Review of antibody Fv variants against Osmotically-inducible protein Y

The starting design was an antibody Fv that sat with both chains against a helix of Osmotically-inducible protein Y from Betaproteobacteria, with its CDR-H3 also reaching a neighbouring target loop. All structures and outcomes described here were predicted by computation, and none was measured in an experiment.

Target sequence: MNGSRTIKRYGAATALLACMSLGVLGGCASNDPRRSVAESVDDAAITAKVKAALVGDPELKASDINVETVQGVVQLSGFVSSAESVATAATVARTVKGVKSVRNDLRLK

Starting design: VH: QVQLQESGPGLVKPSETLSLTCTVSGFSISKNYWHWVRQAPGKGLEWLGVIKGSGFTHYNTPFTSRLTISVDTSKNQFSLKLSSVTAADTAVYYCARAMYSPIDHWGQGTLVTVSS VL: EIVLTQSPDFQSVTPKEKVTITCRASQSIVILLHWYQQKPDQSPKLLIKHASSLASGIPSRFSGSGSGTDFTLTINSLEAEDAATYYCQQHNGYPFTFGQGTKLEIK

The two are predicted to dock like this:
Amino acid sequence: MNGSRTIKRYGAATALLACMSLGVLGGCASNDPRRSVAESVDDAAITAKVKAALVGDPELKASDINVETVQGVVQLSGFVSSAESVATAATVARTVKGVKSVRNDLRLK
Amino acid sequence: QVQLQESGPGLVKPSETLSLTCTVSGFSISKNYWHWVRQAPGKGLEWLGVIKGSGFTHYNTPFTSRLTISVDTSKNQFSLKLSSVTAADTAVYYCARAMYSPIDHWGQGTLVTVSS
Amino acid sequence: EIVLTQSPDFQSVTPKEKVTITCRASQSIVILLHWYQQKPDQSPKLLIKHASSLASGIPSRFSGSGSGTDFTLTINSLEAEDAATYYCQQHNGYPFTFGQGTKLEIK
Repeated sequence: MNGSRTIKRYGAATALLACMSLGVLGGCASNDPRRSVAESVDDAAITAKVKAALVGDPELKASDINVETVQGVVQLSGFVSSAESVATAATVARTVKGVKSVRNDLRLK
Repeated sequence: QVQLQESGPGLVKPSETLSLTCTVSGFSISKNYWHWVRQAPGKGLEWLGVIKGSGFTHYNTPFTSRLTISVDTSKNQFSLKLSSVTAADTAVYYCARAMYSPIDHWGQGTLVTVSS
Repeated sequence: EIVLTQSPDFQSVTPKEKVTITCRASQSIVILLHWYQQKPDQSPKLLIKHASSLASGIPSRFSGSGSGTDFTLTINSLEAEDAATYYCQQHNGYPFTFGQGTKLEIK
């Protein structure tokens, strides 16, 4: 199912992906390809892309933000110096391809 | 200074497609987050969706089957198409900009009436 | 979807008085809430971002507070030009949602 352009509400899309002509049958619509090593690699790729997007953002300088991804759900944690940074980090992370939802656990210090 | 201006037909027949364009001046549309928000007469604000860059969109749940937001970077414009309209789609339509999160610039709004 | 409930829906207020408007979220949105002012026949205008940060050009009589689920917009010493409808909006998750609005009128 091609859902990368339109993202459903957080928590609605724990489903997966892909499913192109390769390995397509088995129902990708609401039934994902089963969690696999490929999904673990996809989560690692999402984490790397989110980290890169956060580091590259001019408004998030000097922030050390921890990023973890499980099944497309990105968790942001750590301490930041402003309310702006809490909101900006979540906004930037939500726009990275493959991110299904963001759990924002950033704290003001 | 960022300025946004909505344009498009003010009257649309039921079952047809509502099509609006937002022209952005004073800033490149290839950056930031661009929103459509509407307000039915005498009612509150309703968020329709967002586009960022060439590839990211998200639409409010009731509109996922009939709303399309797109960008034309060569004209510095983004647009809204809402298919299969009914009288319930009569509203003032706003285009808007957010640098990241708060919408800090709004167009002046354009009333679209859906009527036979 | 995150539902925002404002209170009151309508308030008639004397100039120079303090006005308090509340916004309650159906789940925690941390501080990812914004306040907008809309005067009749005008576009909304950003007043408060991130629960408590005053937007550029907004008079200091406006302030915001709260986190989690309970948020407050305060106007200290109301002026006649503050007659408007006020909306809260959450940016914690898609779809972004607005409160139903609070209309302030001047007595």

Numbering is sequential along each chain and follows no antibody scheme. At one end of the helix, light-chain I31, L32 and H50 covered target A83, E84 and A87, and light-chain K49 formed a salt bridge with target E84. At the other, light-chain Y94 and F96 lay against target R94, which was also held by backbone hydrogen bonds from light-chain H91 and N92. Heavy-chain Y33 rested on target T91 and T95, heavy-chain F56 shared the latter, and heavy-chain Y100 spanned helix and loop. This design was the first running best.

For heavy-chain S101L, the predicted outcome was a large loss of affinity. The CDR-H3 serine had only grazed target A87 and T91, and with leucine the complex could not be modelled with confidence. The position probably depended on a close fit beside the helix, which the branched, nonpolar side chain did not match.

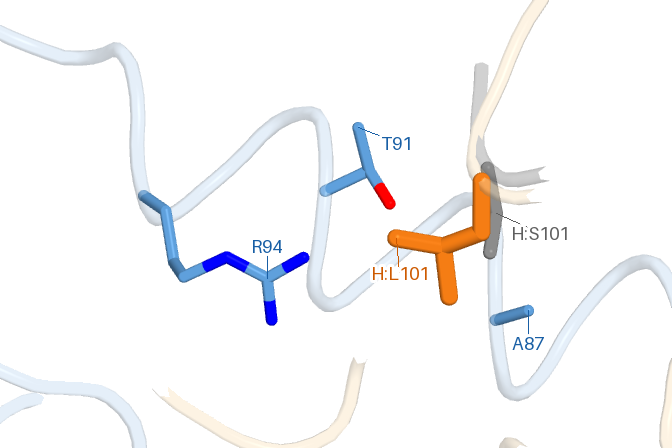
Heavy-chain S101L laid onto the earlier design's pose, with the old side chain in gray, the new one in orange, and target A87, T91 and R94 in blue. Dashes in these pictures mark polar contacts in a single prediction; only those that persist from model to model count as bonds in the text.

Next came heavy-chain S54Y, which made predicted binding much worse. This CDR-H2 serine had no lasting contact with the target, and the tyrosine variant had no reliable placement. A large ring may have disturbed the loop, but the contacts did not explain the loss.

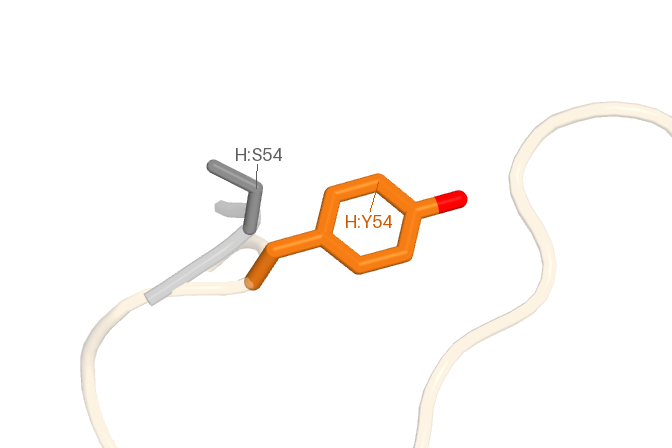
Heavy-chain S54Y, with no target residue close enough to be drawn.

Heavy-chain Y100R was predicted to weaken binding severely. The CDR-H3 tyrosine had hydrogen-bonded to target D57 while nestling among target D57, E59, T88, T91 and V92. Arginine might seem a good partner for the acidic residues, yet it gave no dependable model of the complex. The site likely needed a flat ring against the helix and a hydroxyl toward the loop, which a flexible, charged side chain could not supply.

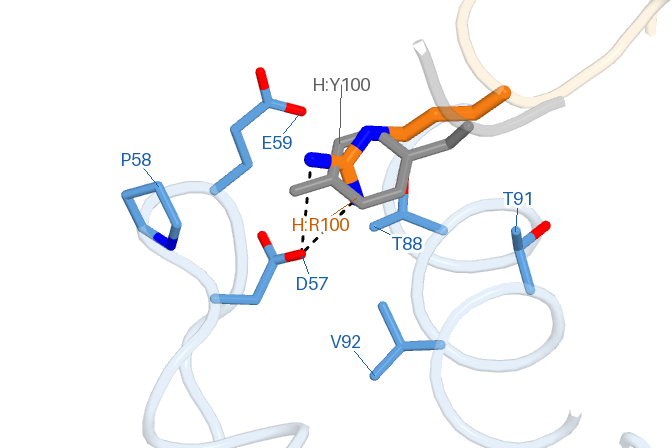
Heavy-chain Y100R beside target D57, P58, E59, T88, T91 and V92.

When the binder took on heavy-chain H58D, its modelled engagement with the target was impaired. The histidine, in CDR-H2, had made no consistent contact, and the aspartate variant's position on the target was uncertain, so no particular interaction could be blamed.

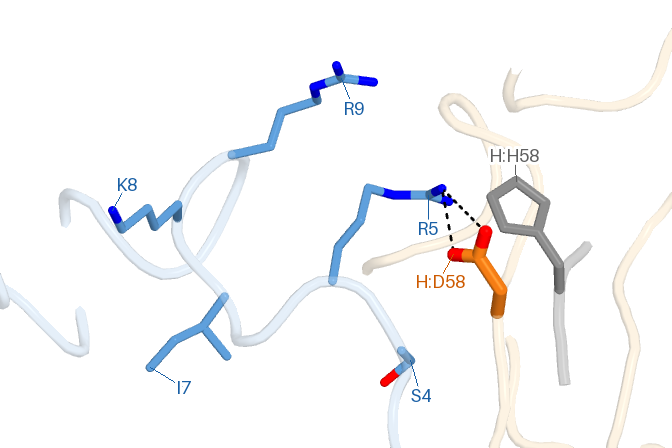
Heavy-chain H58D with target S4, R5, I7, K8 and R9.

Versus the running best, still the starting design, the heavy-chain H58E variant was predicted to be a far weaker binder. Again there was no regular histidine contact to lose and no trustworthy pose afterwards. Together these steps suggested that the position tolerated negative charge poorly, or that the histidine helped support the binder's own structure.

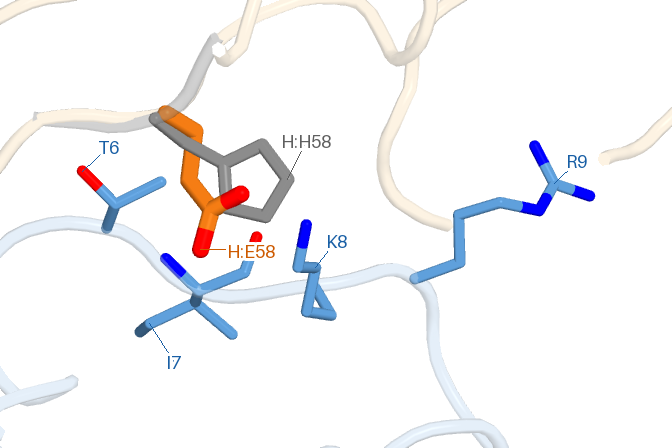
Heavy-chain H58E laid onto the earlier design's pose, with target T6, I7, K8 and R9.

For heavy-chain M99K, the predicted outcome was a gain of affinity. The CDR-H3 methionine had not held on to the target, whereas lysine lay against target E59 and formed a salt bridge with it. The pose shifted, and heavy-chain F56 picked up contact with target R94. Pairing a previously unengaged position with the acidic loop probably accounted for the gain. This variant became the running best.

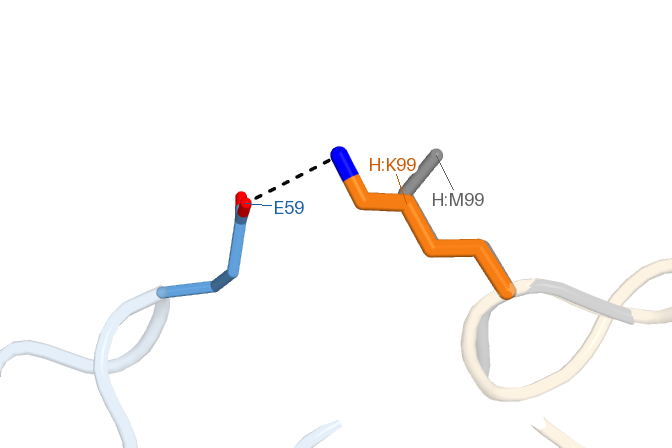
Heavy-chain M99K beside target E59, with the old binder laid onto the new pose.

Next came light-chain F96Y, which left predicted binding about the same. The CDR-L3 phenylalanine had pressed against target R94, while tyrosine only brushed it. The added hydroxyl apparently offered nothing useful, and the neighbouring residues around that arginine may have made the looser contact tolerable. Phenylalanine was kept.

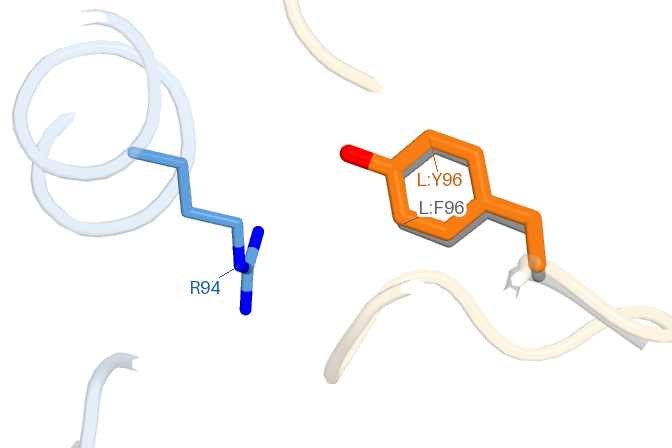
Light-chain F96Y beside target R94.

Heavy-chain S30N had essentially no effect on predicted binding. Neither serine nor asparagine at this CDR-H1 position touched the target consistently, so exchanging one small polar side chain for another probably changed little at the interface. The swap was not carried forward.

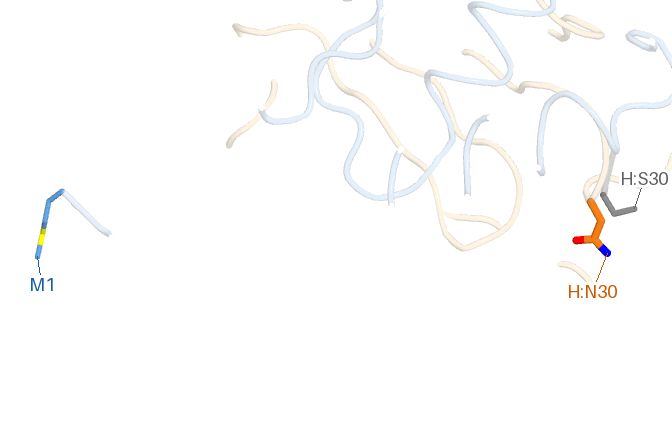
Heavy-chain S30N with target M1.

When the binder took on light-chain H91D, its modelled engagement with the target was enhanced. The CDR-L3 histidine had by then been resting on target A87. Aspartate gave up that contact but kept the backbone hydrogen bond to target R94. As the pose shifted, heavy-chain Y33 gained a hydrogen bond to target T95, and light-chain H50 settled onto target A87 while losing its hydrogen bond to target E84. A smaller, acidic side chain near the arginine may have improved both seating and charge balance, although no salt bridge appeared. The swap joined heavy-chain M99K in the running best.

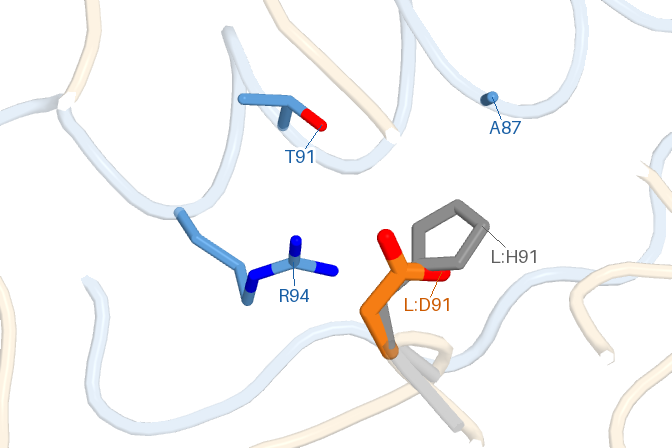
Light-chain H91D beside target A87, T91 and R94.

Versus the running best, the light-chain V30N variant was predicted to be the stronger binder. The CDR-L1 valine had made only glancing contact with target N104. Asparagine hydrogen-bonded to the backbone of target N104 and L106, where a strand runs into a loop. An amide can pair with exposed backbone groups as valine's side chain cannot, which likely gave the binder another anchor beside the helix. This swap was also carried forward.

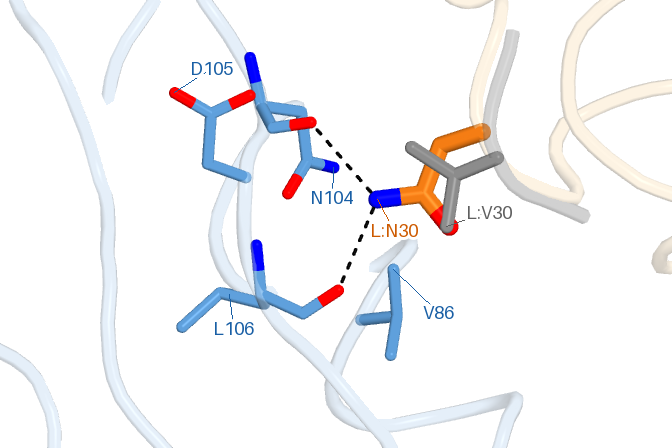
Light-chain V30N beside target V86, N104, D105 and L106.

For heavy-chain S101G, the predicted outcome was a large loss of affinity. Serine's faint contact with target A87 and T91 disappeared, and the pose moved. Heavy-chain Y100 came away from target T91 and V92, and heavy-chain Y33 lost its hydrogen bond to target T95. Glycine makes a backbone more flexible, so the serine may have mattered mainly by holding CDR-H3 in shape. The running best was unchanged.

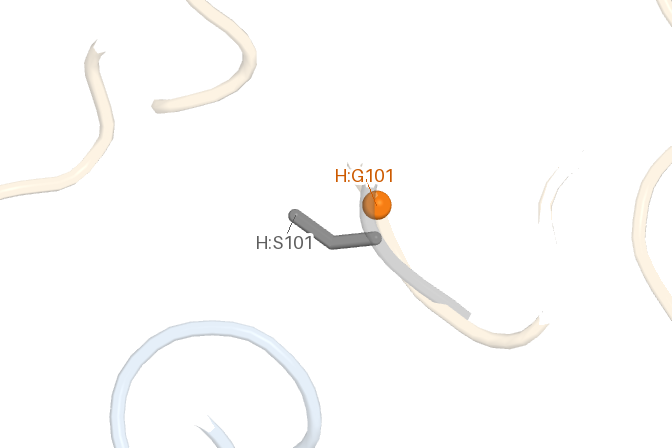
Heavy-chain S101G, with the old binder laid onto the new pose and no target residue near enough to be drawn.

Next came heavy-chain F56D, which worsened predicted binding. The CDR-H2 ring had covered target R94 and T95, and aspartate engaged neither, despite the arginine's opposite charge. Heavy-chain Y33 went from hydrogen bonding with target T95 to simply lying against it, and a new hydrogen bond from light-chain N30 to target N104 did not make up the difference. Broad nonpolar contact seemed to matter more here than charge, and phenylalanine stayed.

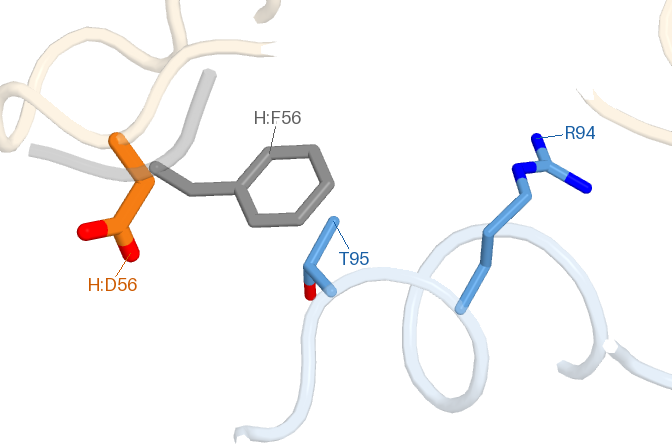
Heavy-chain F56D beside target R94 and T95.

Light-chain Y94F made no appreciable difference to predicted binding. Both rings lay against target R94 from CDR-L3, suggesting that the aromatic face did the work and the hydroxyl was dispensable. The running best retained tyrosine.

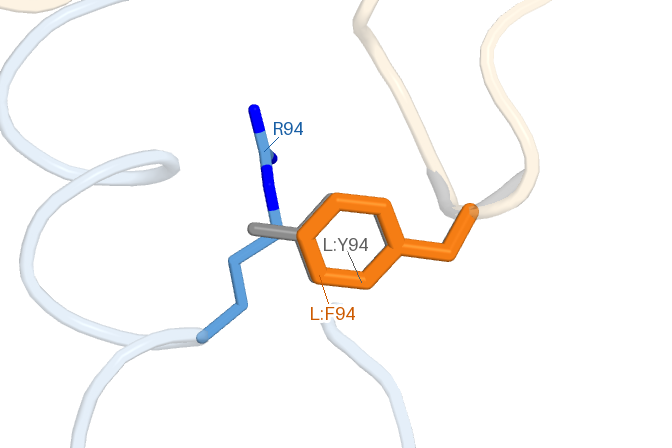
Light-chain Y94F beside target R94.

When the binder took on heavy-chain S101Y, its modelled engagement with the target was greatly impaired. Where serine had skimmed target A87 and T91, tyrosine yielded no convincing arrangement of the complex, and the swap was dropped. With leucine and glycine also faring badly, the position appeared to need a side chain small enough to fit but still able to steady the loop.

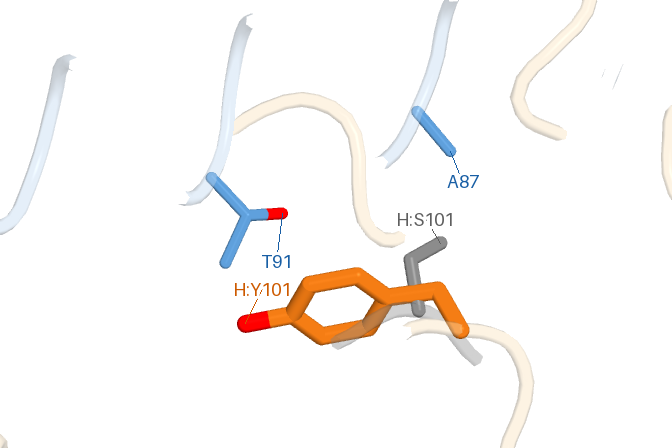
Heavy-chain S101Y beside target A87 and T91.

Versus the running best, the light-chain H50L variant was predicted to bind about equally well. In CDR-L2, leucine kept histidine's contacts with target A83 and E84 but not with target A87. The histidine was no longer hydrogen-bonding to the glutamate, so a nonpolar side chain of similar size could probably cover the surface adequately. The swap was not adopted.

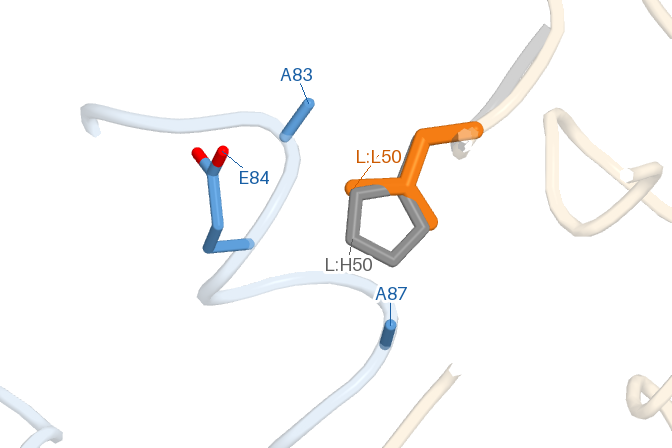
Light-chain H50L beside target A83, E84 and A87.

The best design overall carried heavy-chain M99K + light-chain H91D + light-chain V30N. It was predicted to bind far better than the starting design, and its interface was modelled with confidence.

Final design: VH: QVQLQESGPGLVKPSETLSLTCTVSGFSISKNYWHWVRQAPGKGLEWLGVIKGSGFTHYNTPFTSRLTISVDTSKNQFSLKLSSVTAADTAVYYCARAKYSPIDHWGQGTLVTVSS VL: EIVLTQSPDFQSVTPKEKVTITCRASQSINILLHWYQQKPDQSPKLLIKHASSLASGIPSRFSGSGSGTDFTLTINSLEAEDAATYYCQQDNGYPFTFGQGTKLEIK

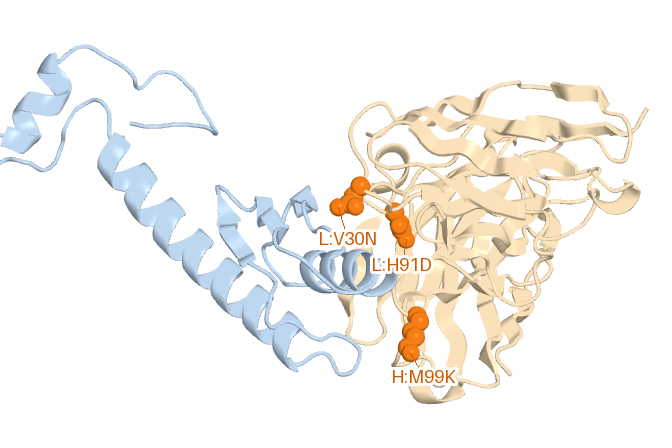
The whole final complex, with the target in pale blue, the binder in pale orange, and the side chains that differ from the start as orange spheres.

The predictions favored a binder that covered the target helix largely with aromatic and nonpolar side chains and added polar anchors on either side. At the target's acidic loop, that meant tyrosine at heavy-chain 100, reaching target D57, and lysine at heavy-chain 99, pairing with target E59. At the backbone of target N104 and L106, it meant asparagine at light-chain 30. Target R94 was well served by rings at heavy-chain 56 and light-chain 94 and 96, with aspartate preferred over histidine at light-chain 91. Phenylalanine and tyrosine were about equivalent at those light-chain ring positions, as were histidine and leucine at light-chain 50. Heavy-chain Y33 and light-chain I31, L32 and N92 completed the interface but were never varied.

The predictions also favored keeping serine at heavy-chain 101 over glycine or a bulky residue, and avoiding arginine at heavy-chain 100, tyrosine at heavy-chain 54, aspartate at heavy-chain 56 and either acidic residue at heavy-chain 58. Several of these positions had little or no direct contact with the target, so sparse contact alone did not make a residue safe to change.